The site on 50S ribosomal protein L17 from Saganbacteria poses a problem of mixed chemistry. Its largely helical surface sets nonpolar side chains such as leucine and alanine among aspartates, lysines and arginines, with strands running alongside. A binder has to cover the greasy patches without stranding the charges between them.

The target sequence: MRHKRKLKKLGRPTDQRLALLRDGVLALIKYGKIKTTVTRAKEIRKMAEKLLTLGKKGTVASRREAYKKLGDRDSVGKLFEIASRFAERNGGFTRQTKIGVRRGDAVAIASIEFVD

The starting binder, a nanobody of 117 residues: QVQLQESGGGLVQAGGSLRLSCKASGIIFSLSLMTWYRQAPGKERELVALILSDIVGNTVDSVKGRFTISRDNVQNTVYLEMNNLKPEDTAVYYCNAYSSGRGRDYWGQGTQVTVSS

The two are predicted to dock like this:
Amino acid sequence: MRHKRKLKKLGRPTDQRLALLRDGVLALIKYGKIKTTVTRAKEIRKMAEKLLTLGKKGTVASRREAYKKLGDRDSVGKLFEIASRFAERNGGFTRQTKIGVRRGDAVAIASIEFVD
Amino acid sequence: QVQLQESGGGLVQAGGSLRLSCKASGIIFSLSLMTWYRQAPGKERELVALILSDIVGNTVDSVKGRFTISRDNVQNTVYLEMNNLKPEDTAVYYCNAYSSGRGRDYWGQGTQVTVSS
Repeated sequence: MRHKRKLKKLGRPTDQRLALLRDGVLALIKYGKIKTTVTRAKEIRKMAEKLLTLGKKGTVASRREAYKKLGDRDSVGKLFEIASRFAERNGGFTRQTKIGVRRGDAVAIASIEFVD
Repeated sequence: QVQLQESGGGLVQAGGSLRLSCKASGIIFSLSLMTWYRQAPGKERELVALILSDIVGNTVDSVKGRFTISRDNVQNTVYLEMNNLKPEDTAVYYCNAYSSGRGRDYWGQGTQVTVSS
């Protein structure tokens, strides 16, 4: 079990990766659509889909679990609002589209957005 | 101690351009979600643009194609390049840094942008 710490120092590779992933999900919730690298988009999408499944349940327990992952009450509220749009859908709440490569290092870039 | 200092605001004619800067200290800049917000008189503060640590900029639809966000992780600075400015872009522009590990935002004091017709 990872140590039960809500706030962690950002000095280890695993902690840095989790913080970046969470920030990507928070940005997706705030914007509804974001651009990032294809590799990071896959990870962000996995976490966002799990969180939206929690949001569809709509229980106090599912809200607590979403808060545990997001660490921000306002973002959990917005997540649950977004989840209400998917009442008749089981999974597939996001779409990933490859949109090109980044100049300089040619890393593949994708957008993630919520489906309608 | 976290400090965010915006600069580059001013008065510009419609159709003109400005480049805003926000220099950050006291955070792990390369790992922070950096965001620009703006607040026009009598209105709520609204999201304008954000940039993730992977240096991919995102802008809201109302400024898409006119504004570009970028970051320089060596200089710990985030930029907002604003082109084809319109009077409705008049606002105080705020830099924001978010650290998910701390669960809180940090705000600069803002820089005024005024676009005359």

Numbering runs sequentially along each chain and follows no antibody scheme. Every structure and binding outcome here was computed, and none was measured. Each mutant was made from the working design, the best so far, and compared with it.

## L50→A in CDR2

With L50→A, predicted binding was far weaker. The binder's L50 had rested against target A27 and Y31, and hydrogen-bonded to Y31 through its backbone. The mutant could not be placed with confidence, but alanine was probably too short to cover that patch.

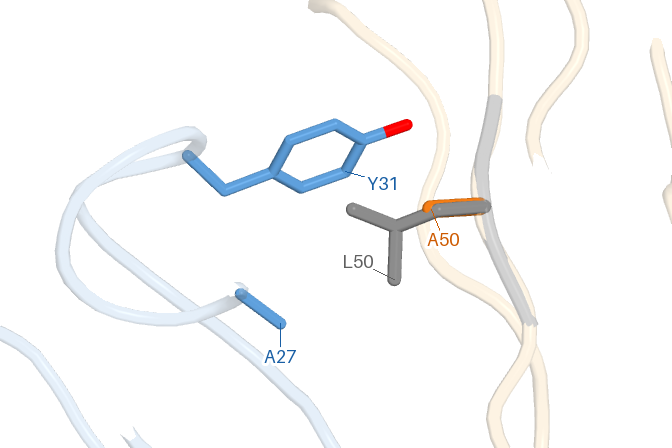
L50→A near target A27 and Y31, laid onto the earlier pose, with the old side chain gray, the new one orange and target residues blue. These views use one predicted model apiece and draw its polar contacts as dashes; a bond that most other predictions lack is treated as absent in the text.

## S53→F in CDR2

S53→F left predicted binding about the same. Serine had hydrogen-bonded to target R40, whereas phenylalanine lay against R40 and L20. The binder's L33 and L52 lost contacts, so gains and losses may have cancelled. The working design kept serine.

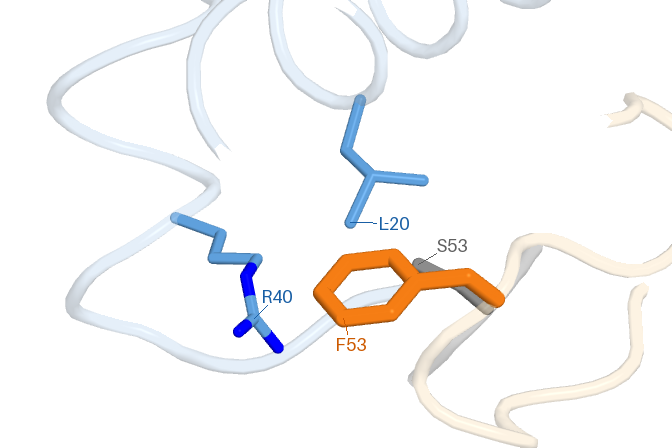
S53→F with target L20 and R40.

## N58→A in CDR2

The N58→A mutant was predicted to bind far worse. Asparagine had touched target Y31 and I34, with hydrogen bonds to Y31 and the backbone of K35. No reliable pose emerged for alanine, which has no amide to pair with an exposed strand backbone.

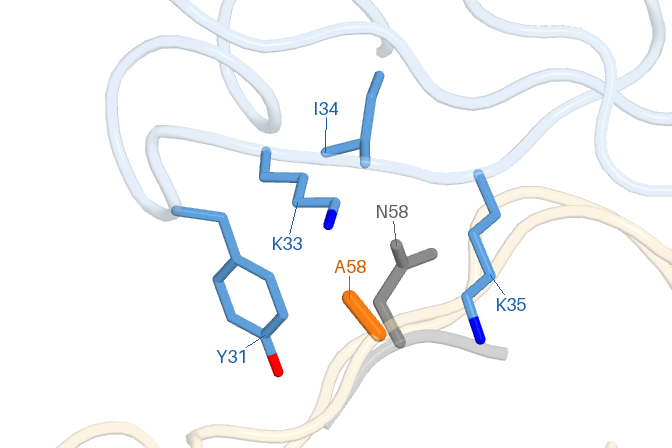
N58→A laid onto the earlier pose, near target Y31, K33, I34 and K35.

## L31→F in CDR1

Predicted binding hardly moved with L31→F. Leucine had touched target Q16 and L20, while the ring kept only Q16. The extra bulk brought no evident benefit, and leucine stayed.

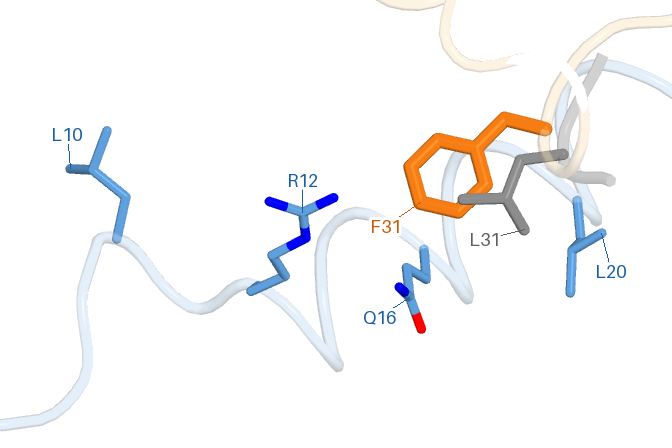
L31→F with target L10, R12, Q16 and L20.

## L50→D in CDR2

L50→D made predicted binding far weaker. Leucine's contacts with target A27 and Y31 gave way to an uncertain pose. Like alanine, aspartate offers little nonpolar surface, and burying its charge would probably add a further cost.

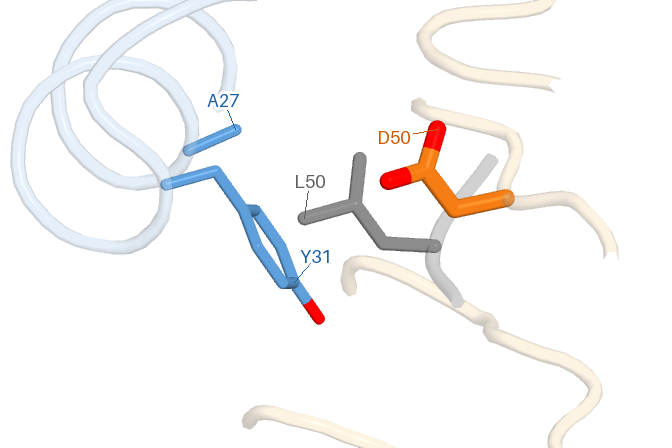
L50→D with target A27 and Y31.

## D54→H in CDR2

After D54→H, the nanobody was predicted to bind worse. Aspartate had hydrogen-bonded to target T36 and the backbone of T37, while its own backbone bonded to R102. Histidine yielded no trustworthy pose. A compact carboxylate plausibly suited these hydrogen-bond donors better than a ring.

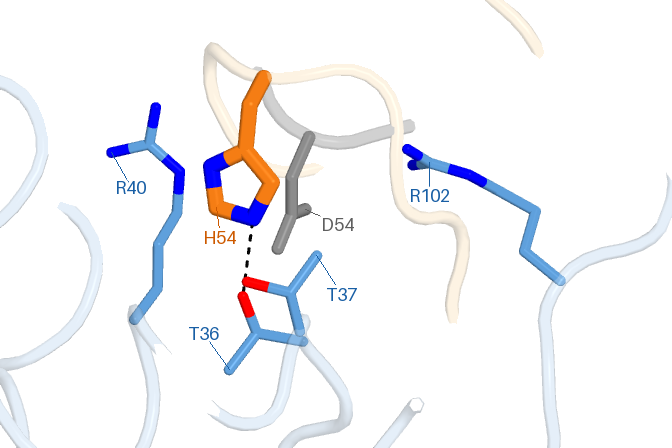
D54→H with target T36, T37, R40 and R102.

## L52→K in CDR2

Predicted binding was far weaker with L52→K. Leucine had sat against target G24, where the missing side chain lets a partner come close to the helix. The mutant found no dependable pose, perhaps because that space could not accommodate a long, charged residue.

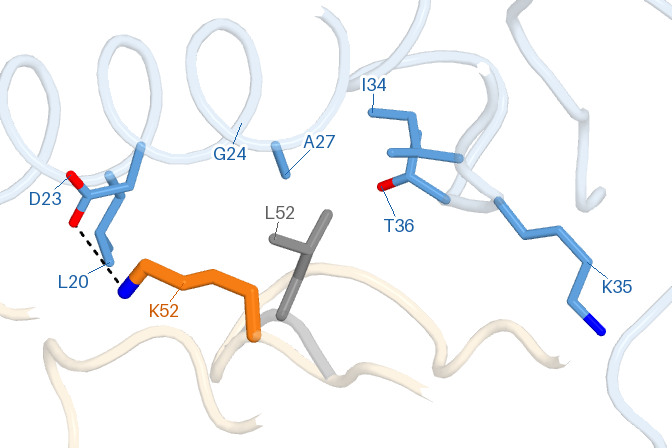
L52→K with target D23, G24, A27 and I34.

## G101→L in CDR3

G101→L strengthened predicted binding and became part of the working design. Glycine had made no lasting contact, but leucine reached target A19. The binder's S100 also gained a backbone hydrogen bond to target D23, although binder L33 and L52 lost contacts. The gain may have come from the new packing or from restraining a flexible loop.

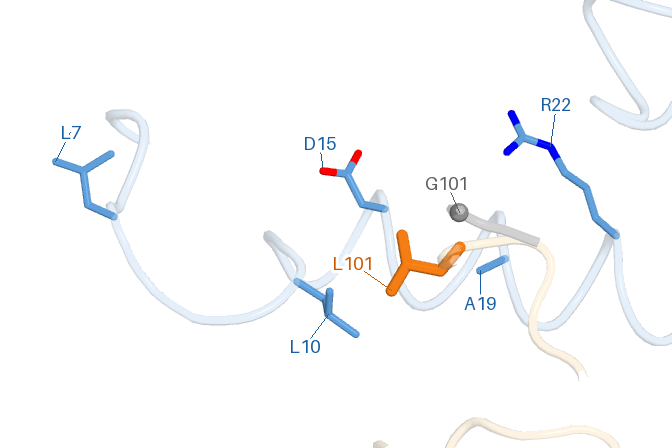
G101→L with target D15, A19 and R22.

## I28→V in CDR1

With I28→V, predicted binding was essentially unchanged. Isoleucine had touched target L10, and the shorter valine held no consistent contact. That touch apparently mattered little, and the substitution was not kept.

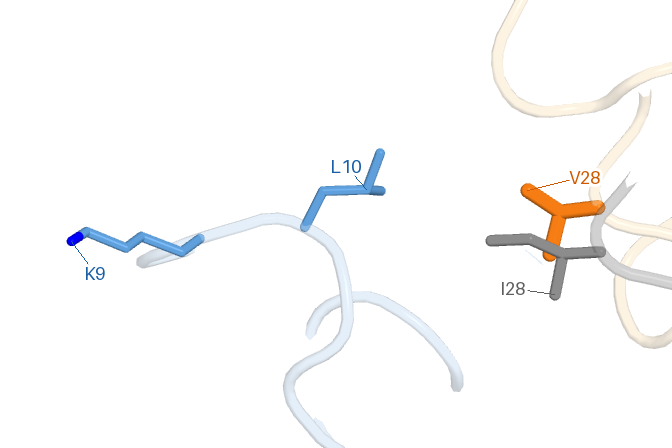
I28→V with target K9 and L10.

## Y98→H in CDR3

The Y98→H mutant was predicted to bind better, and it became the working design. Both rings leaned on target L26. Elsewhere, binder L33 regained target D23 and binder S100 settled against target A19. The smaller ring may have let its neighbours sit closer, though its own contact did not explain the gain.

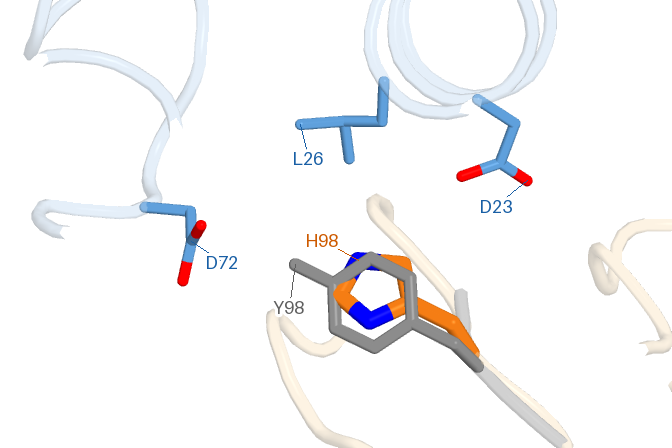
Y98→H with target D23, L26 and D72.

## S100→K in CDR3

S100→K weakened predicted binding. Serine had touched target A19 and R22 and hydrogen-bonded to D23. Lysine kept the packing but lost the hydrogen bonds and brought its positive charge close to R22. Both changes probably hurt, despite the acidic D23 nearby.

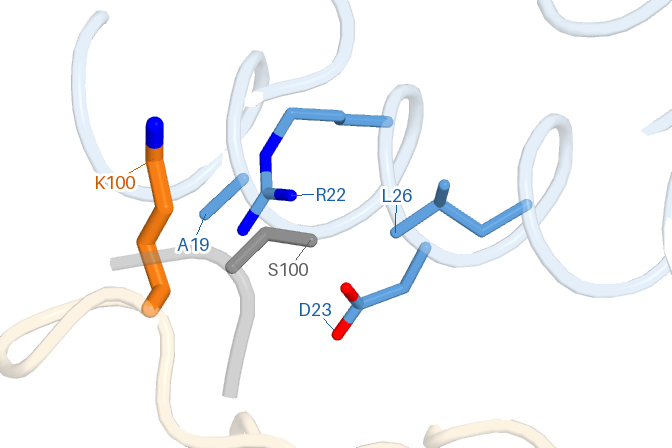
S100→K with target A19, R22 and D23.

## L52→I in CDR2

L52→I made no real difference to predicted binding. Isoleucine kept leucine's contact with target G24 and added D23. Rearranging the same nonpolar bulk seemed to achieve little, so the working design stood.

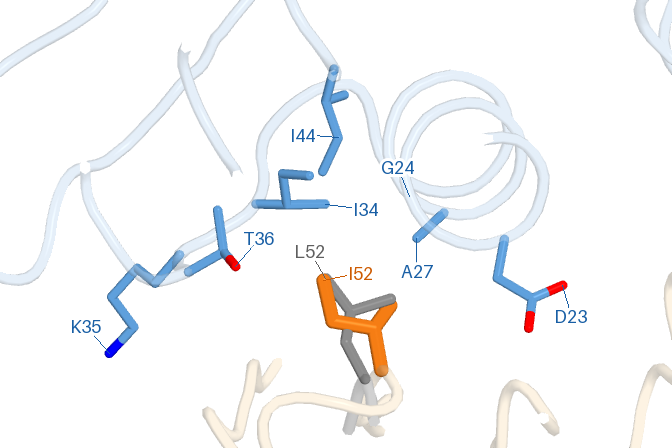
L52→I with target D23, G24 and A27.

## V56→G in CDR2

Predicted binding was weaker after V56→G. Valine had nestled against target K35, T36 and I109, whereas glycine only grazed K35. Binder I55 picked up target T36, but binder S53 lost its hydrogen bond to target R40. Removing the side chain probably both uncovered the strand and loosened the loop.

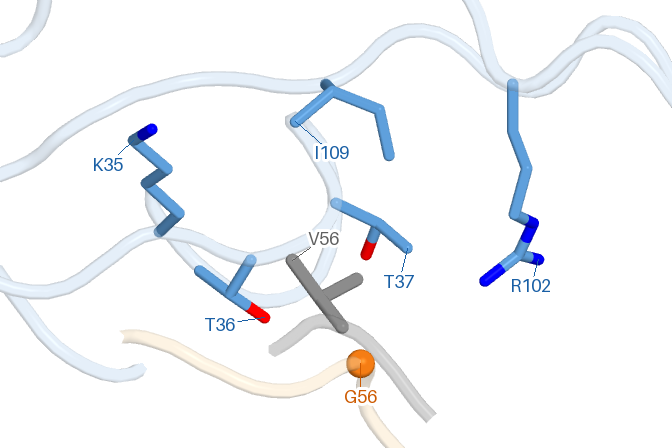
V56→G with target K35, T36 and I109.

## N58→K in CDR2

N58→K was predicted to bind far worse. Asparagine had lain against target I34 and K35 and bonded to the K35 backbone, while lysine touched only Y31. Hydrogen bonds from binder S53 and D54 disappeared too. Together with the alanine result, this suggested that the short amide helped hold CDR2 against the strand.

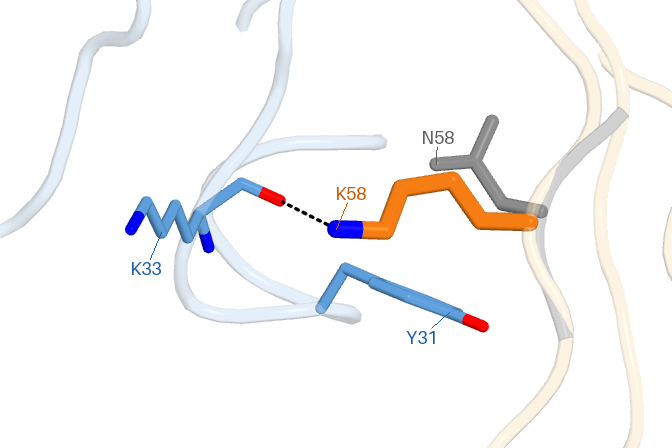
N58→K near target Y31 and K33, with the old binder laid onto the new pose.

## L101→A in CDR3

Predicted binding held about level with L101→A. Leucine's contacts with target D15 and A19 vanished, and alanine made no stable replacement. Since so little changed, the earlier gain may have owed more to replacing glycine than to leucine's packing. Leucine remained in the working design.

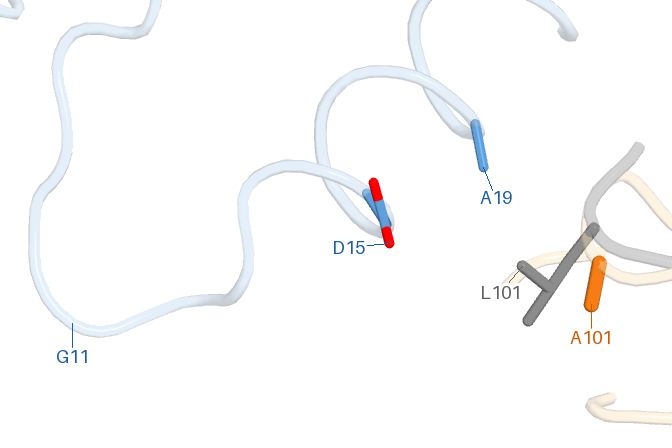
L101→A with target G11, D15 and A19.

## D105→A in CDR3

D105→A left predicted binding far weaker. Aspartate had only brushed target K30, and alanine only brushed G71, while contacts shifted around the binder's CDR2. Such faint touches did not account for the drop. Attraction to the lysine, or support for the shape of CDR3, might have been involved.

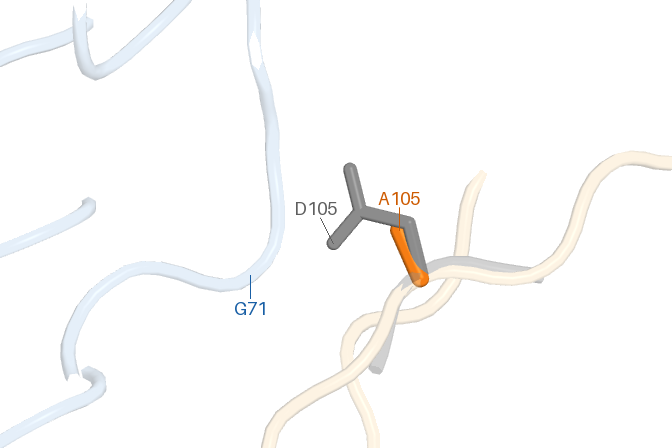
D105→A near target G71, with the old binder laid onto the new pose.

## L52→A in CDR2

With L52→A, predicted binding was stronger, and the substitution joined the working design. Leucine's contact with target G24 gave way to a light touch on D23. Binder L33 and L47 now reached target K30, and binder D54 reached target L20, although hydrogen bonds from binder S53 and D54 were lost. With isoleucine neutral and lysine much worse, a small residue here may have allowed the surrounding surfaces to fit better.

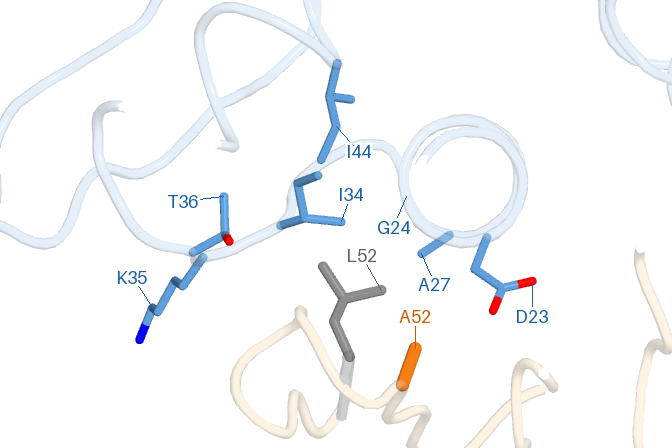
L52→A with target D23, G24, A27 and I34.

## L50→A alongside A52

In this background, L50→A was again predicted to bind far worse. Leucine had covered target A27, while alanine contacted Y31 instead, and binder L33 lost target L26. New contacts with Y31 evidently could not make up the loss, which supported a need for nonpolar bulk over A27.

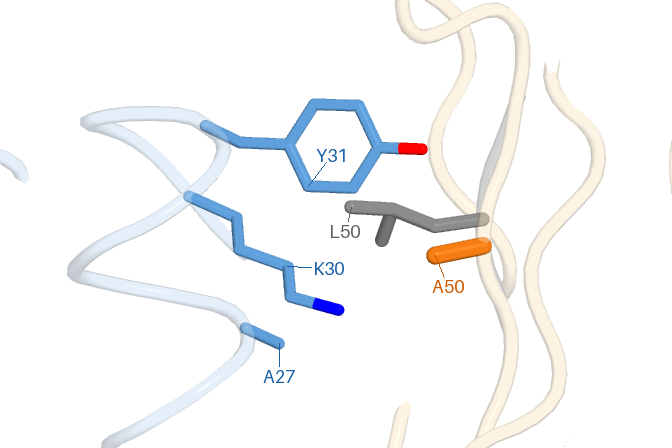
L50→A with target A27, K30 and Y31.

## L31→N in CDR1

L31→N gave far weaker predicted binding. Leucine had rested on target Q16 and L20, but asparagine merely skimmed D23, and binder L33 and H98 also lost contacts. Since phenylalanine had been tolerated, this position seemed to need nonpolar character more than an exact shape.

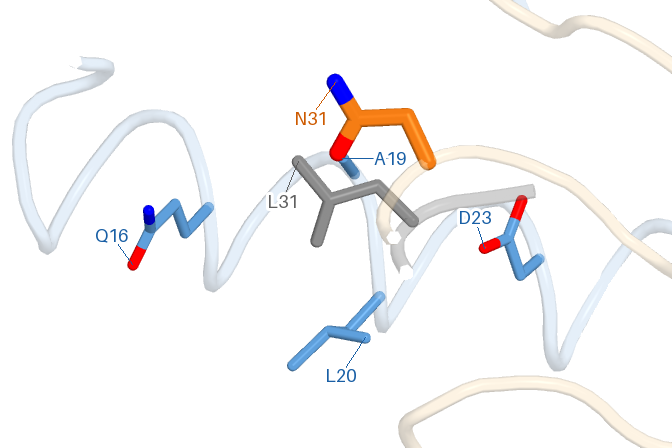
L31→N with target Q16, A19, L20 and D23.

## What this target wants

The best design carried G101→L, Y98→H and L52→A. It was predicted to bind far better than the starting nanobody, with moderate confidence in the modelled interface.

Its sequence: QVQLQESGGGLVQAGGSLRLSCKASGIIFSLSLMTWYRQAPGKERELVALIASDIVGNTVDSVKGRFTISRDNVQNTVYLEMNNLKPEDTAVYYCNAHSSLRGRDYWGQGTQVTVSS

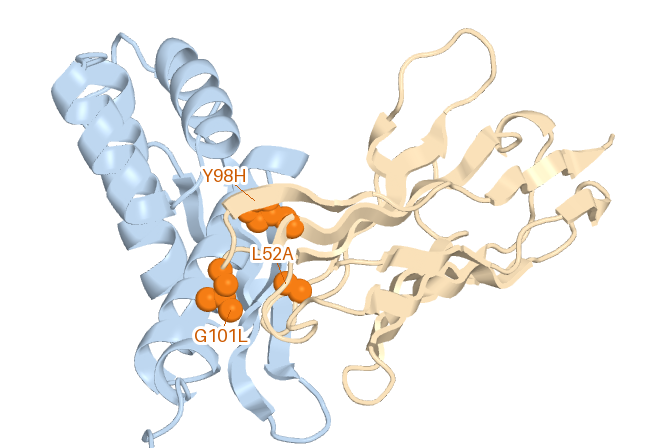
The final complex, with the target pale blue, the binder pale orange and the side chains that differ from the start as orange spheres.

The predictions favored nonpolar cover on the target's helices, with leucine at binder position 50 over target A27 and a sizeable hydrophobic residue at binder 31 by target Q16 and L20. Along the strand, they favored the binder's V56 for packing and N58 for hydrogen bonding to the backbone. They also preferred the binder's D54, which ended in a salt bridge with target R40, and its small, polar S100 beside target D23.

Elsewhere on the binder, the predictions favored alanine at 52, histidine over tyrosine at 98, and leucine or alanine in place of glycine at 101. D105 was worth keeping, for reasons that remained unclear. They argued against lysine at 52, 58 or 100, against a small polar residue at 31 or 50, and against stripping the side chains from 50, 56 or 58.